The target is a PadR family transcriptional regulator from the Terrabacteria group.

Target sequence: MKGLTELLKGVLEGMILQKISNGETYGYEITKYLNDLGFDEIVEGTVYTILLRVEKKGLVEVEKKKICSRPS

Starting antibody Fv, numbered sequentially along each chain: VH: EVQLVESGGGLVQPGRSLKLSCLASGSSIRNFVMKWIRQAPGKGLEWVASISPDGGTPYYADTVKGRFTISRDNARNTLYLQMTSLRSEDTALYYCAADDFFGPPEDSDFWGPGTVVTVSS VL: EIVLTQSPTTMAASPGEKVTLNCLASSSVRSITWYQQKSGASPKLWIYGTSNLASGVPNRFSGSGSGTSYSLAISSMEAEDVATYYCLHDFFGRPVTFGAGTKLELK

The two are predicted to dock like this:
């Protein structure tokens, strides 16, 4: 259902932001982090969409796959 | 490993339309960011358009916005560029490029050999 | 809206010479990517994240810089290094900015 999908994206967004807050990272490291937490079938397209959203919000920066927190 | 082969280039008159295709083989492109980059004869590289892995988020250079449409069909492992209202300054070699965003940064960048588009009277 | 200015436009070097290619950004960026393009070939990723060599790039290449000023250096020119080098700023696959390129020739 659409509501459950949006809830999952919200949870993943929080987990991804938590991972990035601990230092510079890359997409494959985010995928491994989520898999290690039990999200085994994470669709990389979903992670990419979340990264676009948080980068647009100014929370992170991405330059040629390197992802880091944006100071505010 | 992914191999990219562009097609659909040719000689067209100004104001006409042309559709480029890029067929991928060796692996699925469903998780790649796909791009079109062009190079006019004797000139440098110019980014044209990019599209997200799911096909839902396209981006365009200002020089082509409103005239070009990037799209993808992941089931057919194919990227497209629909070009309309073509101008002489669109004459270039058009490269298809793939970026495995979730791959290792040193080894996740793939390019085709390009297809030539010539816009001339 | 970042503009990248590469200098020089063309450079010639003898075998064994040091080579430095420059890339100036119109405003501060966190990193620069470099591509190598040989005549008749597709571009290849050469340096990413300012200073990291892509797979297969010889150790005689290096990248450096910060803020607005970046460079690609070759410690000892070789014939196989003849190519055009482009600096690039890539914001998450969105508005991608290429420099105009520096053509490196053998003297």
């Amino acid at each position: 259902m659409k509501g459950l999908t949006e809830l999952l994206k919200g949870v993943l967004e929080g987990m991804i932001l938590q991972k990035i807050s601990n230092g510079e990272t890359y997409g494959y490291e985010i995928t491994k982090y989520l898999n290690d937490l039990g999200f085994d079938e994470i669709v990389e397209g979903t992670v990419y969409t979340i990264l676009l959203r948080v980068e647009k919000k100014g929370l992170v920066e991405v330059e040629k796959k390197k992802i880091c927190s944006r100071p505010s | 490993e992914v191999q990219l082969v562009e097609s659909g280039g040719g000689l067209v008159q100004p104001g006409r339309s042309l559709k480029l295709s890029c067929l991928a083989s060796g692996s699925s492109i469903r998780n790649f960011v796909m791009k079109w980059i062009r190079q006019a004869p004797g000139k440098g590289l110019e980014w044209v358009a990019s599209i997200s892995p799911d096909g839902g988020t396209p981006y365009y250079a200002d020089t082509v916005k409103g005239r070009f449409t990037i799209s993808r069909d992941n089931a057919r492992n194919t990227l497209y560029l629909q070009m309309t209202s073509l101008r002489s300054e669109d004459t270039a070699l058009y490269y298809c490029a793939a970026d495995d965003f979730f791959g290792p940064p040193e080894d996740s960048d793939f390019w085709g050999p390009g297809t030539v588009v010539t816009v001339s009277s | 809206e970042i503009v990248l200015t590469q200098s020089p436009t063309t450079m010639a070097a003898s075998p064994g010479e040091k080579v430095t290619l420059n890339c100036l950004a119109s405003s501060s960026v966190r990193s620069i990517t470099w591509y190598q393009q040989k005549s008749g070939a597709s571009p290849k990723l050469w340096i990413y994240g300012t200073s990291n060599l892509a797979s297969g790039v010889p150790n005689r290449f290096s990248g450096s810089g910060s803020g607005t000023s970046y460079s690609l250096a070759i410690s000892s020119m070789e014939a196989e290094d003849v190519a055009t080098y482009y600096c690039l700023h890539d914001f998450f696959g969105r508005p991608v900015t290429f420099g105009a390129g520096t053509k490196l020739e053998l003297k």

All structures and outcomes here are computed predictions, and none has been tested experimentally.

Round 1 tries VH F101M in CDR-H3, where the phenylalanine sits against target G27, Y48, L51, V62, K65 and I67. The takeaway is that predicted binding deteriorates. No reliable pose emerges for the mutant, so I can only infer that a flexible methionine replaces the broad, rigid ring poorly. The starting design remains the reference, the best so far and the base for the next mutation.

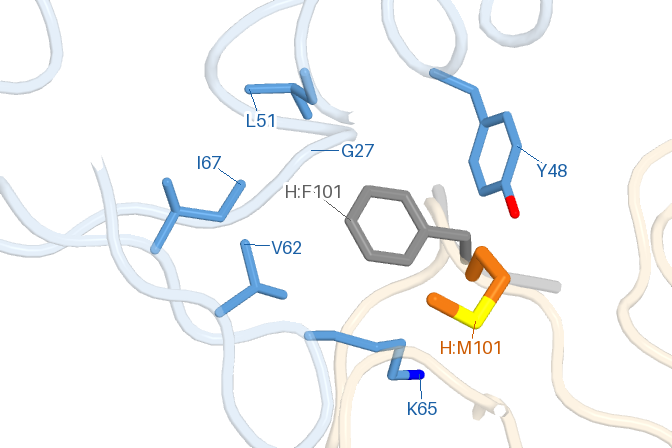
VH F101M, with the old side chain in gray, the new one in orange, and target G27, Y48, L51, V62, K65 and I67 in blue. Here and below, any dashes link polar atoms that lie close in one sampled model; the text counts only contacts that most of the models share.

Round 2 makes VH S52R in CDR-H2, replacing a serine that only grazes target Y48. Predicted affinity turns out higher, and this becomes the reference. The arginine reaches target L52, so its long aliphatic stem may be what helps. Elsewhere, VH D99 gains a salt bridge to target K64, VL T33 meets that same lysine, and VH P104 meets target Y28. VH V33 loses target Y48, and VL R30 loses target E63.

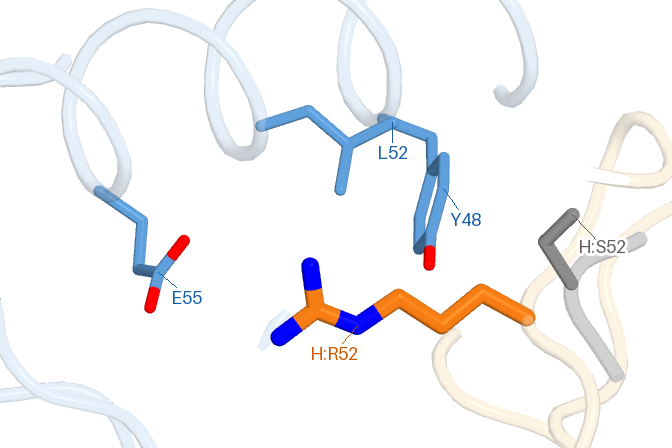
VH S52R, with the old binder laid onto the new pose, near target Y48, L52 and E55.

Round 3 tests VL F92L. This CDR-L3 ring lies against target Y48, L52, E55 and V62, and its backbone hydrogen-bonds to that of V62. The thing to know is that the mutation greatly weakens the modelled interaction. The Fv cannot be placed with confidence, perhaps because leucine covers too little of this largely hydrophobic patch. The reference stands.

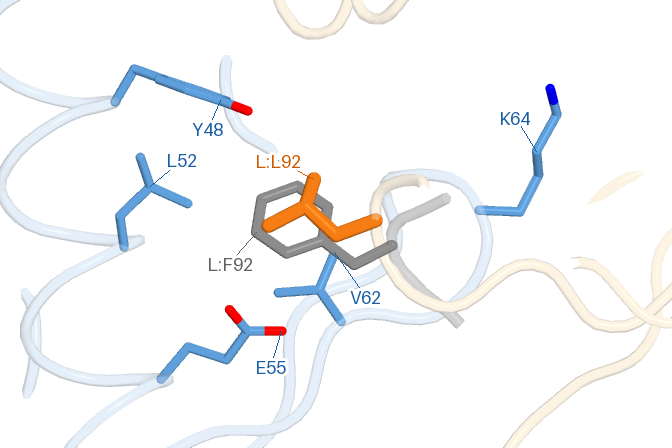
VL F92L beside target Y48, L52, E55 and V62.

Round 4 pairs VH F102Y in CDR-H3 with VL F91V in CDR-L3. VH F102 nestles against target G27, E44, V47 and Y48, while VL F91 just brushes target V62 and R70. The predicted outcome is a large loss of affinity, so neither is kept. There is no dependable pose to inspect. The added hydroxyl may not fit, or the branched valine may disturb its loop, but the two effects cannot be separated.

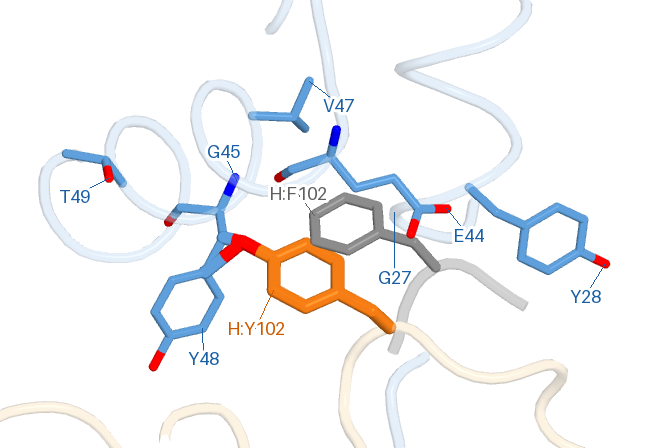
VH F102Y among target G27, E44, V47 and Y48.

Round 5 combines VH F102K and VL F92W. Both original rings touch target Y48, the first near E44 and V47, the second near L52 and V62. The takeaway for this pair is that computed binding deteriorates, and the reference stays. The tryptophan keeps the old packing partners and adds target L51, but loses the backbone hydrogen bond, while the lysine retains only target E44. A new salt bridge joins VH D54 to target K56, and the one from VH D99 to target K65 disappears. I suspect the missing VH ring, though neither mutation is isolated.

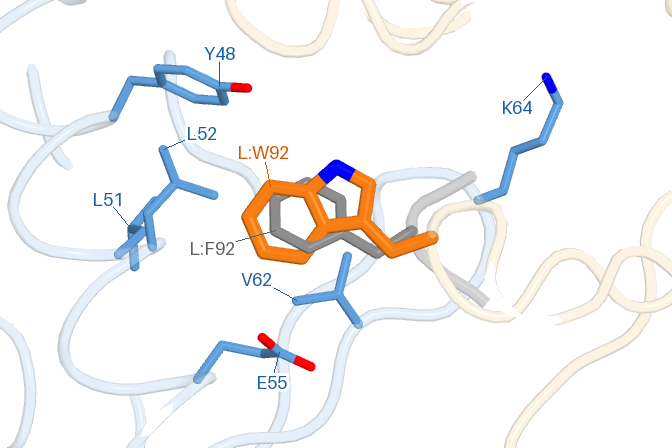
VL F92W with target Y48, L51, L52, E55 and V62.

Round 6 returns to VH F101M, now with VH R52 present. The ring still contacts target G27, Y48, L51, V62, K65 and I67. Predicted affinity comes out much lower, again without a trustworthy pose. Phenylalanine stays, and a loss in two backgrounds suggests that this site needs its shape as well as its hydrophobicity.

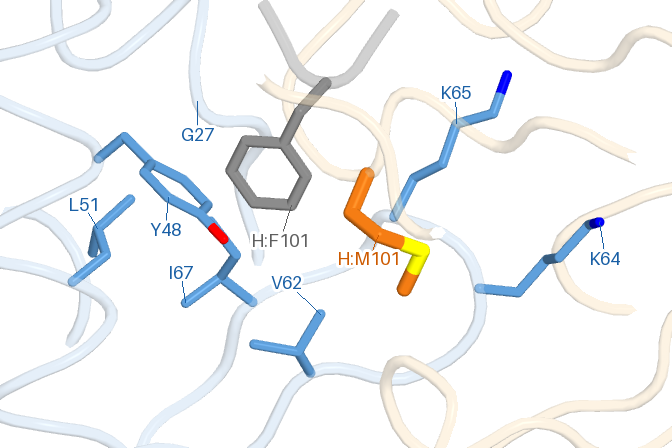
VH F101M amid target G27, Y48, L51, V62, K65 and I67.

Round 7 introduces VL D90P in CDR-L3. The aspartate rests against target K64, and its backbone hydrogen-bonds to target E63 and the K64 backbone. What matters here is that the mutation is expected to weaken the interaction sharply, so it is dropped. The pose becomes uncertain. Proline lacks an amide hydrogen and restricts the main chain, which probably spoils that backbone pairing.

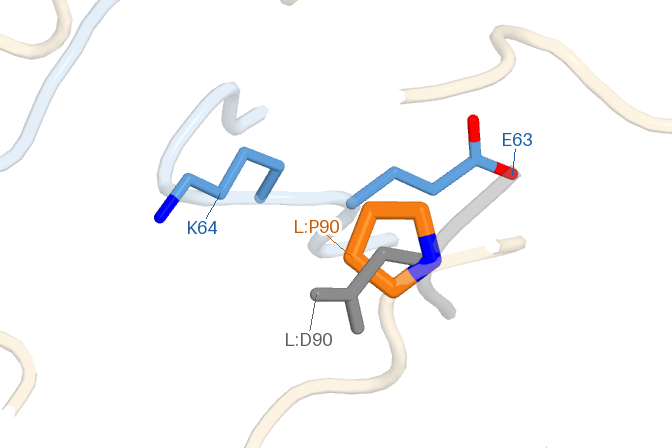
VL D90P next to target E63 and K64.

Round 8 moves to the framework with VL Y48K, changing a tyrosine that leans on target Y26. The prediction is a large loss of affinity, and the tyrosine is retained. No convincing complex is found. A charged, flexible lysine is presumably a poor substitute in a contact between two aromatic residues.

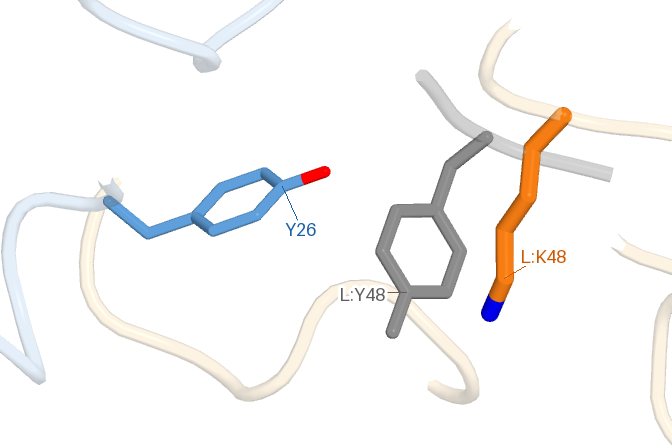
VL Y48K and target Y26.

Round 9 tries VH N31S in CDR-H1, where the asparagine makes only glancing contact with target E44 and G45. The takeaway this time is that predicted binding holds about steady. Serine still skims target E44, suggesting that either small polar residue serves at this edge. The reference keeps asparagine.

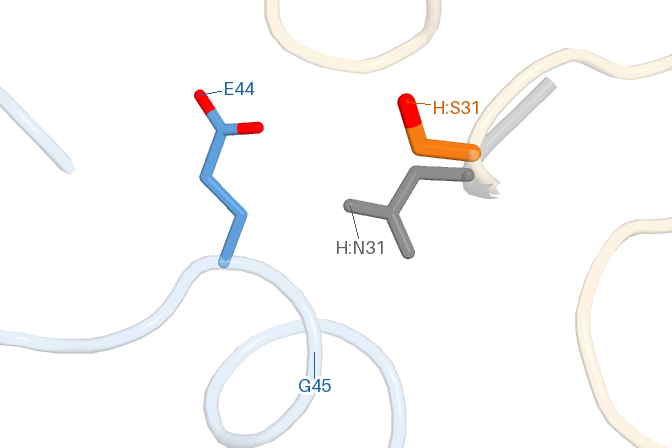
VH N31S near target E44 and G45.

Round 10 makes VL R30S in CDR-L1. The arginine forms salt bridges with target E24 and E61, touches C68 and hydrogen-bonds to the S69 backbone. Modelled affinity turns out higher, and the serine joins the reference. It sits against target E61 and makes a backbone hydrogen bond to target K66. VL S31 gains packing with target E63, while VL Y35 loses its packing with target K64. The salt bridges may have been worth less than the closer fit a small residue allows.

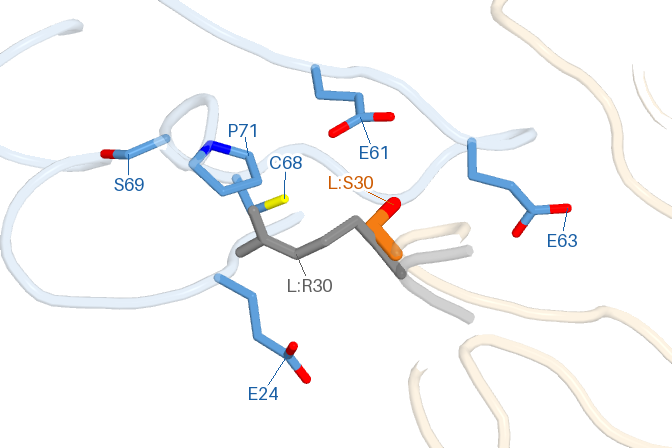
VL R30S with target E24, E61, E63, C68 and S69.

Round 11 tests VH D109P, at a CDR-H3 aspartate that is salt-bridged to target K64. The point to note is that it greatly weakens the predicted interaction, leaving the reference as it is. The mutant has no well-defined binding pose. Proline removes the charge and may also distort the base of the loop, and either could explain the drop.

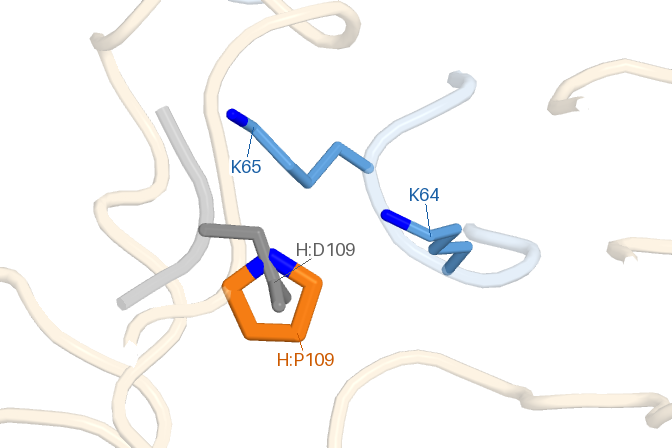
VH D109P beside target K64 and K65.

Round 12 couples VH K35I in CDR-H1 with VL F92M. The lysine holds a like charge near target K64, and the phenylalanine covers target Y48, L52, E55 and V62. The computed outcome is a large loss of affinity, and both are discarded. Isoleucine makes no lasting target contact, while methionine loses target E55 and the backbone bond to V62. Any relief of charge repulsion seems outweighed. Losing the ring would fit round 3, but the isoleucine could contribute too.

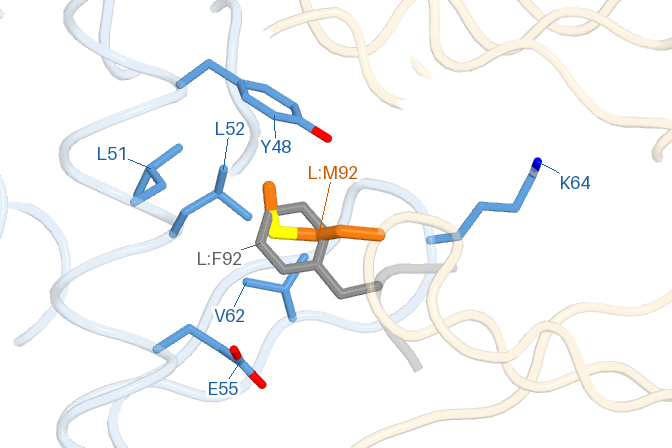
VL F92M among target Y48, L52, E55 and V62.

Round 13 tries VL S30Y, where the serine contacts target E61 and bonds through its backbone to target K66. The upshot is that predicted binding deteriorates, so serine stays. Tyrosine spreads over target E61, E63 and C68 but gives up that hydrogen bond. With arginine also trailing serine, this position appears to prefer a small side chain.

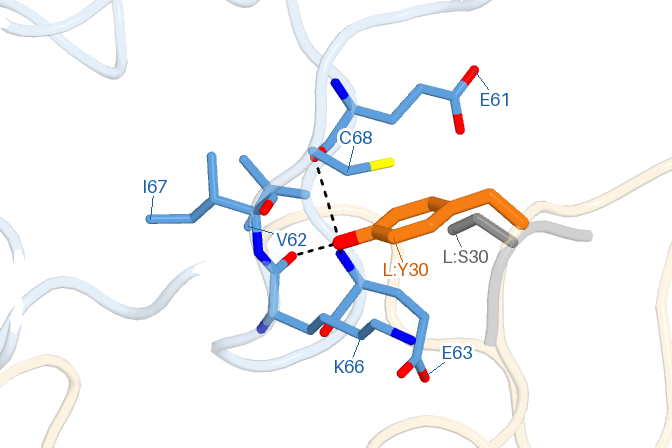
VL S30Y with target E61, E63, K66 and C68.

Round 14 brings together VH P104I in CDR-H3 and VL S31T in CDR-L1. The proline touches target Y28, and the serine fits against target E63 and K66. Predicted affinity ends up far lower, and neither carries forward. Without a reliable pose the cause is unclear, though threonine's extra methyl could crowd its site, or isoleucine could reshape CDR-H3.

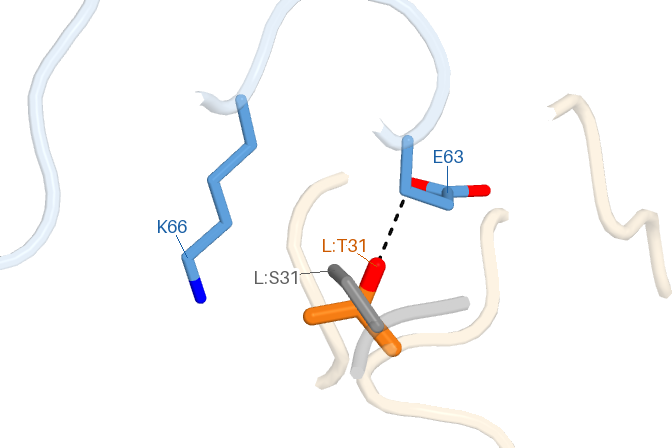
VL S31T near target E63 and K66.

Round 15 changes both first CDRs with VH N31D and VL S31R. The asparagine hardly reaches target E44 and G45, while the serine lies against target E63 and K66. The thing to know about this pair is that it severely weakens the computed interaction, so the reference holds. The pose is again unresolved. Aspartate might repel target E44, and arginine might be too bulky for the serine's place.

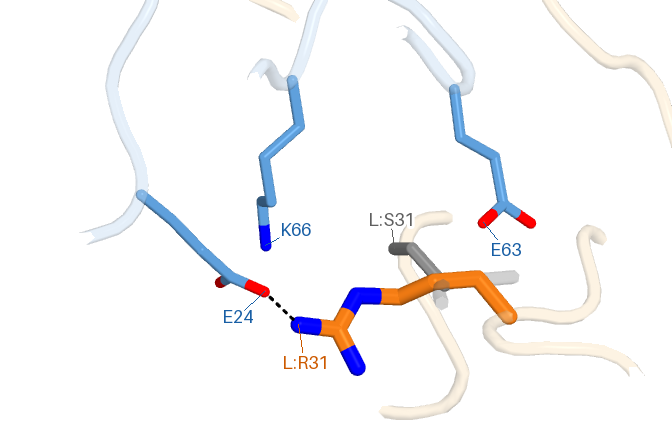
VL S31R with target E24, E63 and K66.

Round 16 pairs VH S28T in CDR-H1 with VH P104K. The serine has no consistent target contact, and the proline rests on target Y28. The predicted outcome is a gain of affinity, and both enter the reference. Threonine still makes no steady contact, lysine keeps the packing with target Y28, and VH D99 now also presses against target K64. Lysine's methylenes may suit the tyrosine ring, but neither mutation can be credited alone.

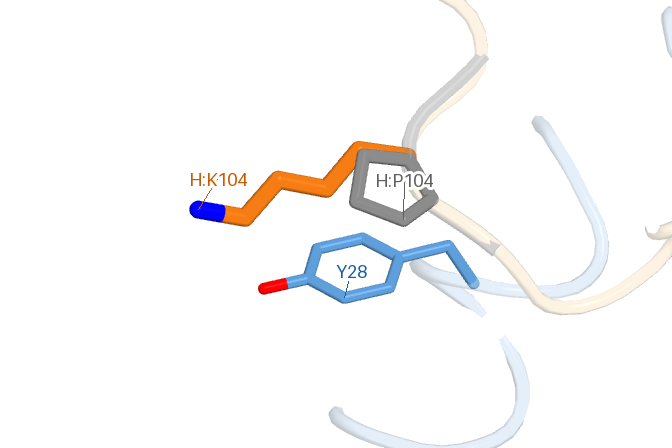
VH P104K beside target Y28.

Round 17 combines VH P53L in CDR-H2 with VL P95N in CDR-L3. The VH proline touches target Y48, and the VL proline has no stable target partner. Here the takeaway is that predicted binding improves, and both are kept. Leucine stays on target Y48, and asparagine gains no partner. Hydrogen bonds appear from the VH D100 backbone to target K65, VL S30 to target E61, and VL S31 to target K66. VH K35 is no longer close to target K64, and VH R52 leaves target Y48 and L52. Replacing the prolines may let the loops settle differently, though their separate roles are unknown.

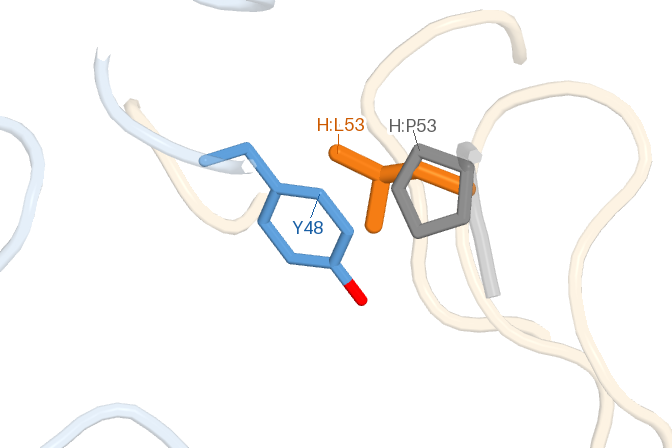
VH P53L next to target Y48.

The best design overall carries VH S28T, S52R, P53L and P104K with VL R30S and P95N. It has a confidently modelled interface and is predicted to bind far better than the start.

Final design: VH: EVQLVESGGGLVQPGRSLKLSCLASGSTIRNFVMKWIRQAPGKGLEWVASIRLDGGTPYYADTVKGRFTISRDNARNTLYLQMTSLRSEDTALYYCAADDFFGKPEDSDFWGPGTVVTVSS VL: EIVLTQSPTTMAASPGEKVTLNCLASSSVSSITWYQQKSGASPKLWIYGTSNLASGVPNRFSGSGSGTSYSLAISSMEAEDVATYYCLHDFFGRNVTFGAGTKLELK

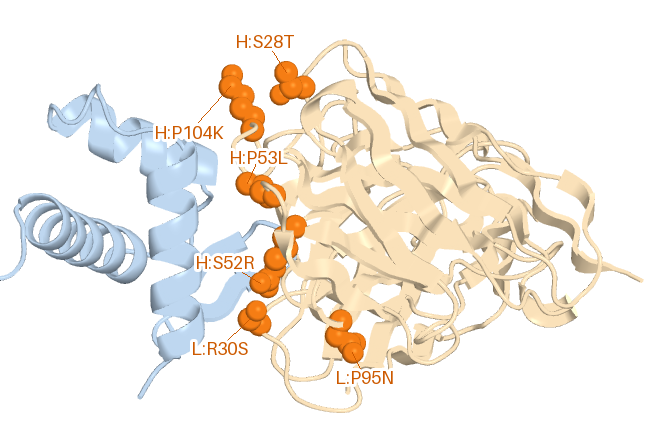
The whole final complex, with the target in pale blue, the binder in pale orange and the side chains that differ from the start as orange spheres.

For this target, the predictions favor aromatic coverage of the patch around its Y48, L51, L52 and V62, supplied by phenylalanines at VH 101, VH 102 and VL 92. The evidence is cleanest for VH 101 and VL 92, which were each mutated alone. They also favor tyrosine at VL 48 against target Y26. Around target K64 and K65, they favor aspartates at VH 99 and 109, plus a VL 90 backbone free to pair with that of target K64.

Near target E61, E63 and K66, small polar residues do best in the models: serine at VL 30, and probably at VL 31, which was only changed in pairs. Leucine at VH 53 and lysine at VH 104 appear to suit target Y48 and Y28 respectively, with the same caveat. Arginine at VH 52 is favored when introduced, although its direct contacts do not last. The predictions argue against swapping the central rings for nonaromatic side chains, adding bulk at VL 30 or 31, and putting proline at VL 90 or VH 109.